Scientist: The target is a BTB domain-containing protein from Miscanthus.

Target sequence: MRPPNQHLHLGHLLANQVGTEVEFEVGGDLFSAHKCILASQSTAEFFGQAGKGSCADRRHGAEVFKALLHFIYTDALLEVHEEDKIVMAQGLLVMADRYAMERLKLICADMLCSYINDARTAITTLDLADKHGCRRLREACKKFLTDNFARVGP

Starting binder: NKLSKEERKAAFFNKVMPDALELVAKSYRKVEREMRNGTKEETREAIRDLQNLIELFLELFLEMIQ

This is the structural model for those sequences.
Amino acid sequence: MRPPNQHLHLGHLLANQVGTEVEFEVGGDLFSAHKCILASQSTAEFFGQAGKGSCADRRHGAEVFKALLHFIYTDALLEVHEEDKIVMAQGLLVMADRYAMERLKLICADMLCSYINDARTAITTLDLADKHGCRRLREACKKFLTDNFARVGP
Amino acid sequence: NKLSKEERKAAFFNKVMPDALELVAKSYRKVEREMRNGTKEETREAIRDLQNLIELFLELFLEMIQ
Repeated sequence: MRPPNQHLHLGHLLANQVGTEVEFEVGGDLFSAHKCILASQSTAEFFGQAGKGSCADRRHGAEVFKALLHFIYTDALLEVHEEDKIVMAQGLLVMADRYAMERLKLICADMLCSYINDARTAITTLDLADKHGCRRLREACKKFLTDNFARVGP
Repeated sequence: NKLSKEERKAAFFNKVMPDALELVAKSYRKVEREMRNGTKEETREAIRDLQNLIELFLELFLEMIQ
């Protein structure tokens, strides 16, 4: 007999919306959650600020918040379309930093290191890495830019 | 295979520089919005963010053009 699979149970609890105690409005969408589960994963002020802040005002803010809740409840990342993976990882990095979720923050930073493939991605990711204290990611972005776009001087 | 010096220079000015400047412009517009509608602390944070962004890109650009 296997031990209980808590991430499967918690995922169903989120999906069924039974016993939820708090609501968030993000990007015009409403999300309900359980205080004890949020408190187990984050020390930040989840309850008063989820509908505000720079991440909530960004494109895909509602989808990023949904992915954040999914990670909190299941310890897994939602599958996303290839075209959205960078924006989602960037948004999750910002939210993870905001809510003091260090493990998710490191996961997102590692994913973004592997995603850098053009100037626009490197520039936008460099900004986020610097703002949110992701030193390894910051250096990866700088290395990509200097390797591909800097002058090869004498 | 390898980009020529002319292709690298063109890519820097046509791809890297415009994207960096767009982020600076967005940050500046955020400062303007916070001055109109934000608290004093929100405004100070926006100004600090703009200053840090300019310093970050200036450092990067000096490394890339030398």

Every structure and effect discussed here is computed by prediction, not measured.

How do L56→W and F57→L, together in the binder's second helix, alter recognition of the target?

Colleague: Predicted recognition worsens sharply. Originally, L56 rests against target L126 and D130, and F57 against target I123. This candidate cannot be placed reliably on the target. Tryptophan may be too bulky, or leucine too small, but the paired edits cannot be separated.

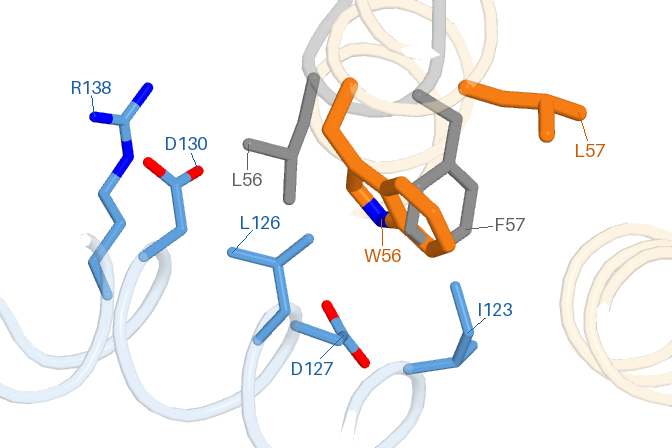
L56→W and F57→L overlaid on the earlier pose near target I123, L126 and D130, with old side chains gray, new ones orange and target residues blue. Throughout, dashed lines are the polar contacts of just the one model drawn; the description keeps to bonds found in a majority of the models.

Scientist: With F57→L and L60→A in the binder, does binding go down?

Colleague: Yes, predicted binding falls steeply. L60 normally lies against target K142 and L145, and now no dependable pose emerges. Both edits shrink hydrophobic side chains, which could leave the interface underfilled.

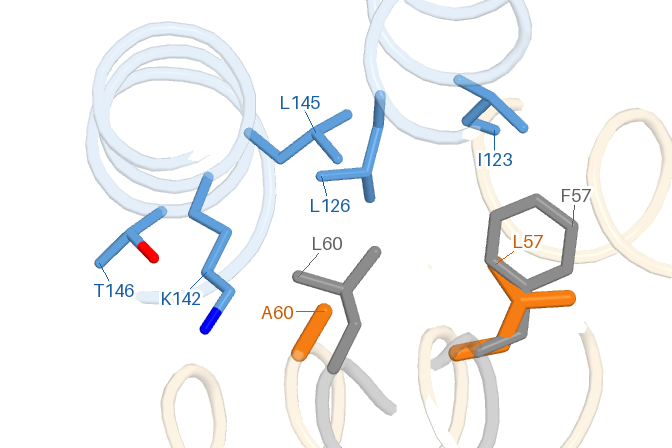
F57→L and L60→A near target I123, K142 and L145.

Scientist: Is pairing N14→A in the binder's first helix with T43→A in its second deleterious?

Colleague: Yes, it is predicted to be deleterious. Neither position holds a stable target contact, before or after. Elsewhere, binder A11 and V16 leave target F149 while binder K9 meets it. The effect seems indirect, and the contacts don't explain it.

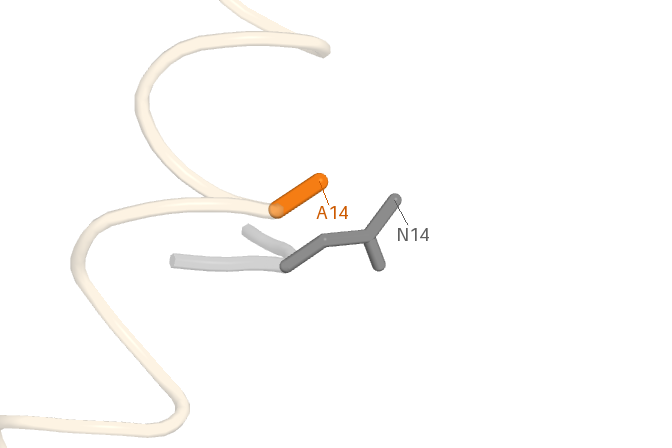
N14→A, with no target residue near enough to draw.

Scientist: What's the binding outcome of L53→K in the binder's second helix?

Colleague: A predicted improvement. Leucine sets a nonpolar side chain against the negatively charged target D127, whereas lysine forms a salt bridge with it. That charge match probably explains the gain. Binder R8 also moves from target V152 to A150. This becomes the best design so far, and later candidates carry K53.

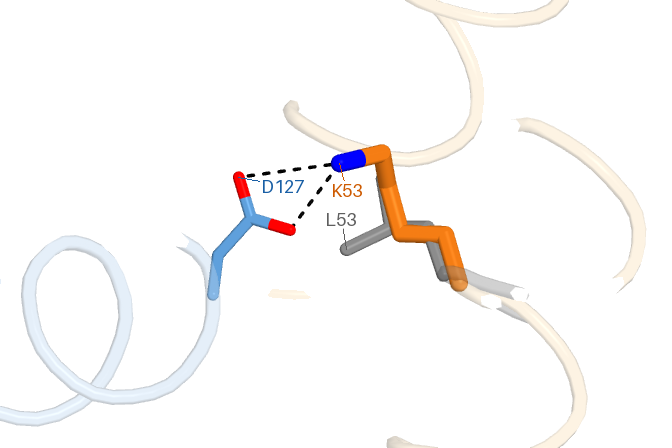
L53→K beside target D127.

Scientist: Does E63→Y, near the end of that helix, weaken or strengthen the association?

Colleague: It weakens it greatly in the prediction. Binder E63 forms a salt bridge with target K142, and with tyrosine the binding pose is uncertain. Losing the charge, adding a bulky ring, or both could be responsible.

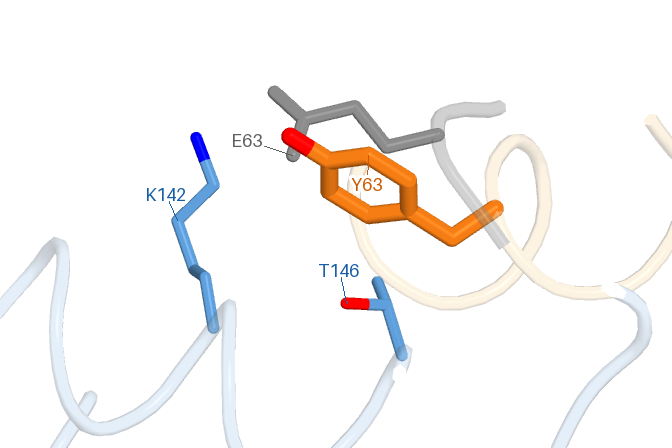
E63→Y overlaid on the earlier pose beside target K142 and T146.

Scientist: How does the binder edit F57→L alone change affinity?

Colleague: It probably lowers it a great deal, going by the prediction. Leucine fails to keep phenylalanine's contact with target I123, and binder A20 loses that residue too. The ring seems to supply reach that leucine lacks. This edit could account for the earlier paired losses, though it doesn't clear their other edits.

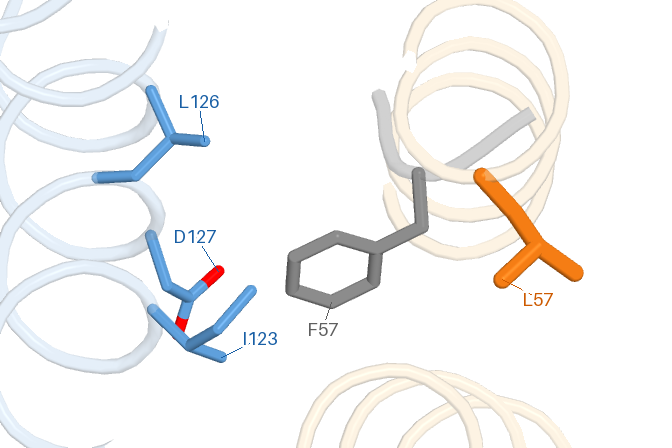
F57→L near target I123, L126 and D127.

Scientist: How does L56→Q in the binder alter recognition?

Colleague: Modelled recognition becomes much worse. Glutamine touches target L126 and D130 just as leucine does, so the contacts alone don't explain it. A polar amide may be a poor substitute for leucine against the hydrophobic L126.

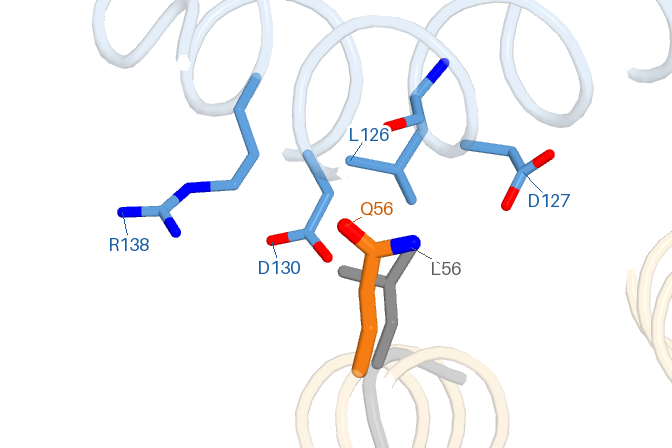
L56→Q beside target L126 and D130.

Scientist: After F12→K in the binder's first helix, does binding drop?

Colleague: Yes, a large drop is predicted. F12 only grazes target F149, yet lysine leaves the binder without a trustworthy pose. Perhaps the ring supports the binder's own packing, or a charge is unwelcome in these nonpolar surroundings.

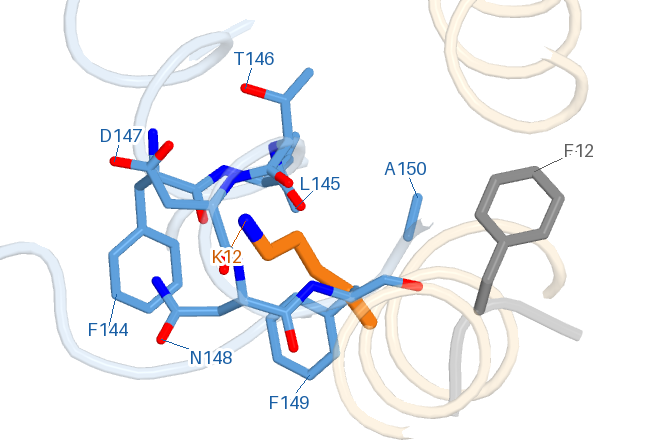
F12→K overlaid on the earlier pose near target L145, N148 and F149.

Scientist: Is L3→F, in the binder's opening loop, deleterious?

Colleague: No, it is predicted to be about neutral. Leucine just brushes target N148, and phenylalanine finds no lasting partner, so little seems to be at stake here. Binder R8 trades target F149 and A150 for V152. The edit is not kept.

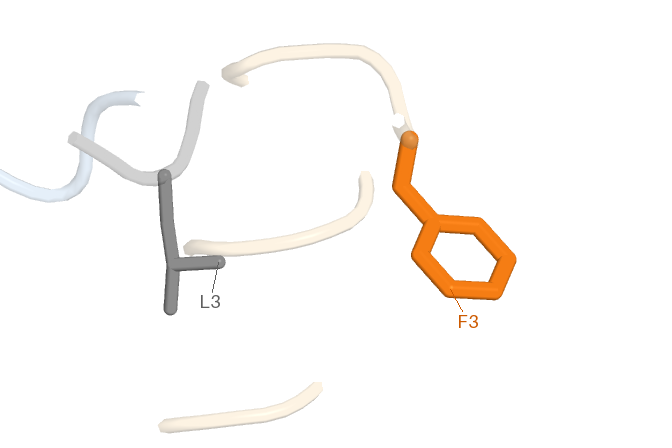
L3→F, with the old binder overlaid on the new pose and no target residue near enough to draw.

Scientist: What's the outcome of R8→Y in the binder's first helix?

Colleague: A large reduction in predicted binding. Arginine lies against target F149 and A150 and hydrogen-bonds to the A150 backbone. With tyrosine, no reliable pose is found. A rigid ring probably cannot follow this target loop as a long, flexible hydrogen-bond donor can.

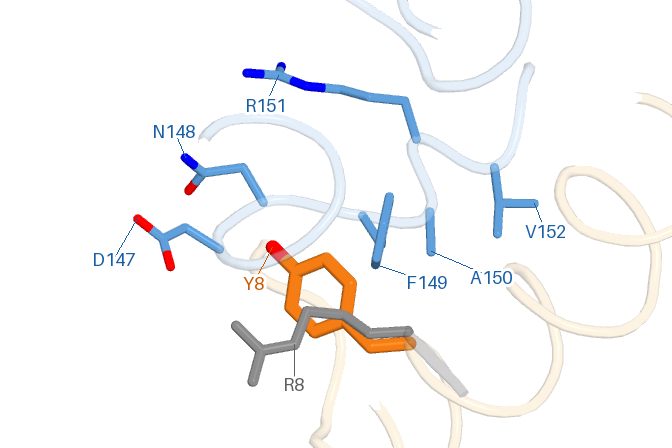
R8→Y near target F149, A150 and V152.

Scientist: Does L56→Y in the binder weaken or strengthen the association?

Colleague: It is expected to weaken it severely. Leucine's fit against target L126 and D130 gives way to an uncertain pose. Taken with glutamine, and less directly tryptophan, this suggests that the site wants a nonpolar side chain of moderate size.

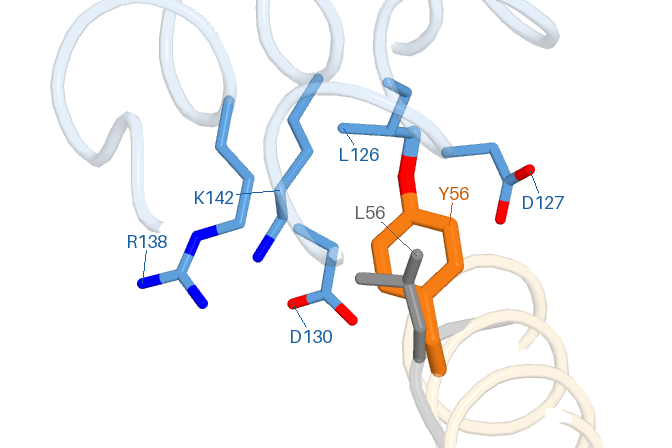
L56→Y near target L126, D130 and R138.

Scientist: How does F12→Y in the binder change affinity?

Colleague: It probably lowers it, according to the model. Tyrosine touches more than phenylalanine does, hydrogen-bonding to the backbone of target L145 and meeting N148, F149 and V152. But the binder shifts, and its R8 and A11 lose target F149. Accommodating the hydroxyl may cost more than the new contacts return.

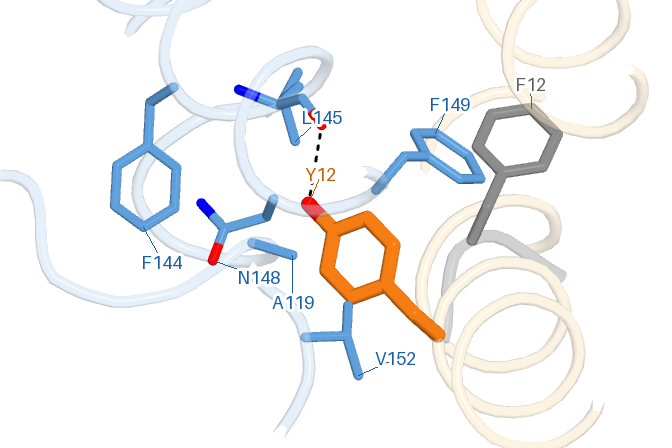
F12→Y among target L145, N148, F149 and V152.

Scientist: How does A20→V in the binder's first helix alter recognition?

Colleague: Predicted recognition is essentially unchanged. Valine sits against target I123, as alanine does. The pose shifts: binder F12 gains target F149 and A150, binder R8 loses them, and binder D49 nears the like-charged target D127. Gains and losses may cancel, and A20 stays.

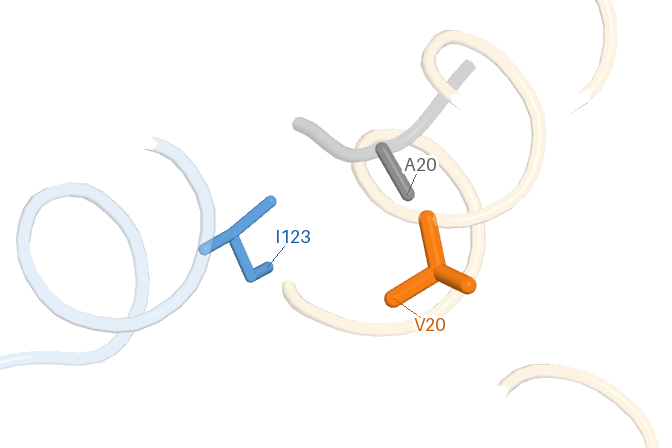
A20→V beside target I123.

Scientist: With F12→E in the binder, does binding go down?

Colleague: Yes, the computed binding falls a long way. The light touch on target F149 is replaced by an unresolved pose. Both charges and a hydroxyl all fare worse here, which suggests a need for a wholly nonpolar side chain.

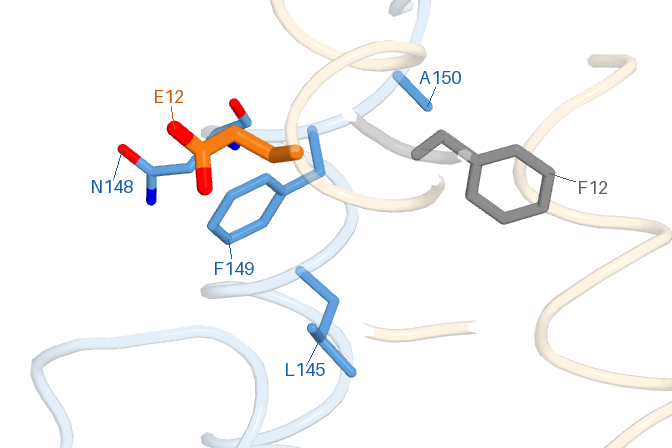
F12→E overlaid on the earlier pose near target L145 and F149.

Scientist: Is A20→K in the binder deleterious?

Colleague: Yes, strongly so in the prediction. Alanine nestles against target I123, while the lysine candidate has no credible placement. Since valine is tolerated, the spot probably accepts a small nonpolar group but not a long, charged one.

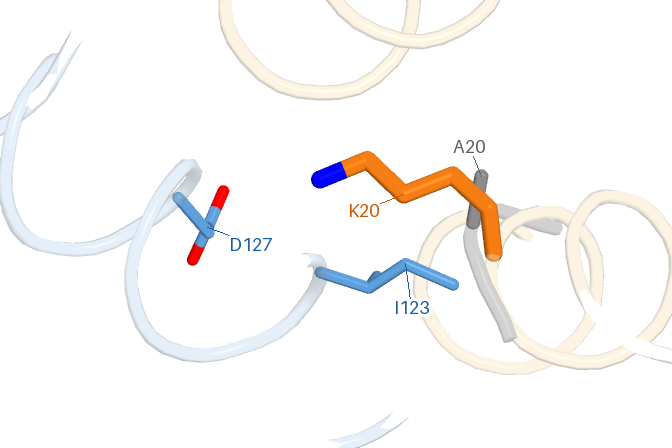
A20→K near target I123 and D127.

Scientist: What's the outcome of combining E22→K in the binder's first helix with F57→Y in its second?

Colleague: A steep reduction in predicted binding. E22 only skims target R120, and lysine puts a positive charge close to that arginine. Y57 still meets target I123, but binder A20 loses it, and binder L23 loses target D127. Repulsion, the added hydroxyl, or both could be the cause.

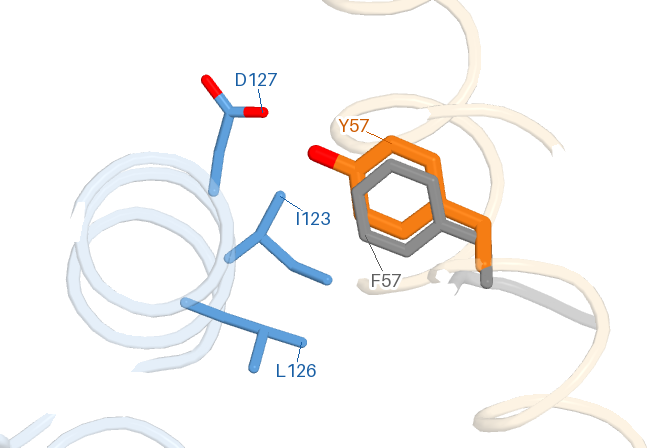
F57→Y near target I123, L126 and D127.

Scientist: Does D19→V in the binder's first helix weaken or strengthen the association?

Colleague: It strengthens it in the model. Aspartate touches target R120 and I123 and forms a salt bridge with R120. Valine gives up the bridge but keeps both neighbours, and probably suits the isoleucine and the arginine's hydrocarbon stem better. Binder D49 also gains a salt bridge with target K131, while binder A20 loses target I123. With V19 and K53, this is now the best design so far.

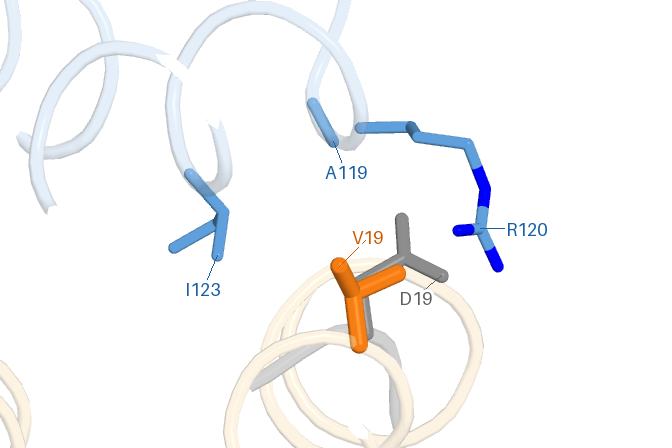
D19→V beside target R120 and I123.

Scientist: How do D49→N and L60→K, both in the binder's second helix, change affinity?

Colleague: They probably lower it greatly, as modelled. Asparagine reduces the salt bridge with target K131 to a faint contact. K60 keeps leucine's partner, target L145, and hydrogen-bonds to target T146 and the K142 backbone. It also brings a positive charge beside a hydrophobic residue and another lysine. Either edit could explain the loss.

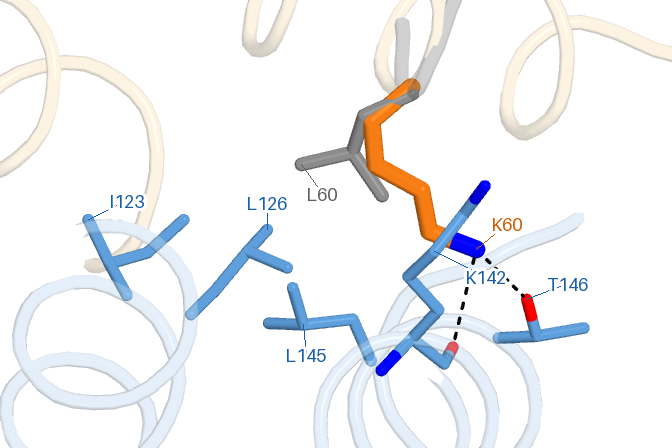
L60→K near target K142, L145 and T146.

Scientist: How do A11→I and K15→V, both in the binder's first helix, alter recognition?

Colleague: Predicted recognition improves. Isoleucine keeps alanine's contact with target F149 and offers more nonpolar surface. K15 hardly reaches target A119 and F149, whereas valine settles against A119 and R120 and removes a positive charge near that arginine. Binder K5 and R8 gain hydrogen bonds to the backbone of target G153 and A150, respectively, though binder E22 loses a salt bridge with target R120. Neither edit can be credited alone, and both are kept.

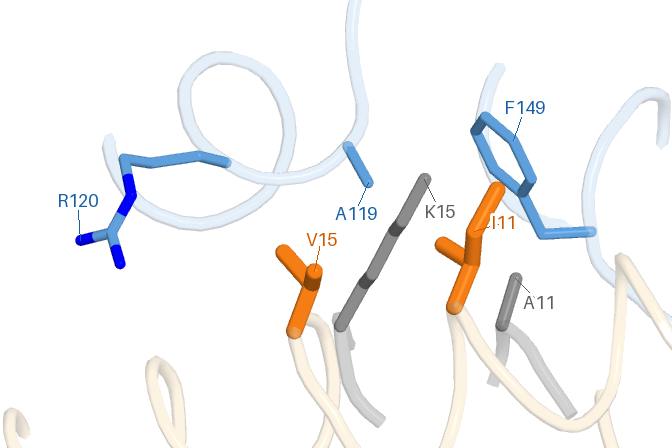
A11→I and K15→V near target A119, R120 and F149.

Scientist: Which design comes out best overall?

Colleague: The one carrying A11→I, K15→V, D19→V and L53→K. It is predicted to bind far better than the starting binder, and its modelled interface is confident.

Final binder: NKLSKEERKAIFFNVVMPVALELVAKSYRKVEREMRNGTKEETREAIRDLQNKIELFLELFLEMIQ

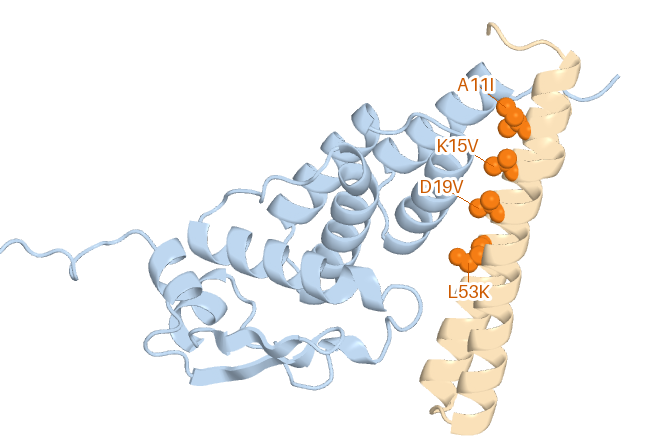
The whole final complex, with the target pale blue, the binder pale orange and side chains that differ from the start as orange spheres.

Scientist: What does this target want from a binder?

Colleague: The predictions favor nonpolar cover over target A119, I123 and the stem of R120, supplied by binder V15, V16, V19 and F57. Binder L56 and L60 cover target L126 and L145, and binder I11 and M64 meet target F149. The acidic target D127 favors lysine at binder position 53. Along the target's terminal loop, A150 to G153, backbone hydrogen bonds come from binder K5, R8, M64 and I65.

They also favor keeping phenylalanine at binder positions 12 and 57, leucine at 56, arginine at 8, glutamate at 63 and a small nonpolar residue at 20. Avoid polar or charged groups at 12, polar or bulky ones at 56, lysine at 20 and shrinking the ring at 57. Lysine at 22 or 60 is suspect, though each appears only in a pair. Extra contacts are no guarantee of a gain, and even a salt bridge can be worth trading for a better nonpolar fit.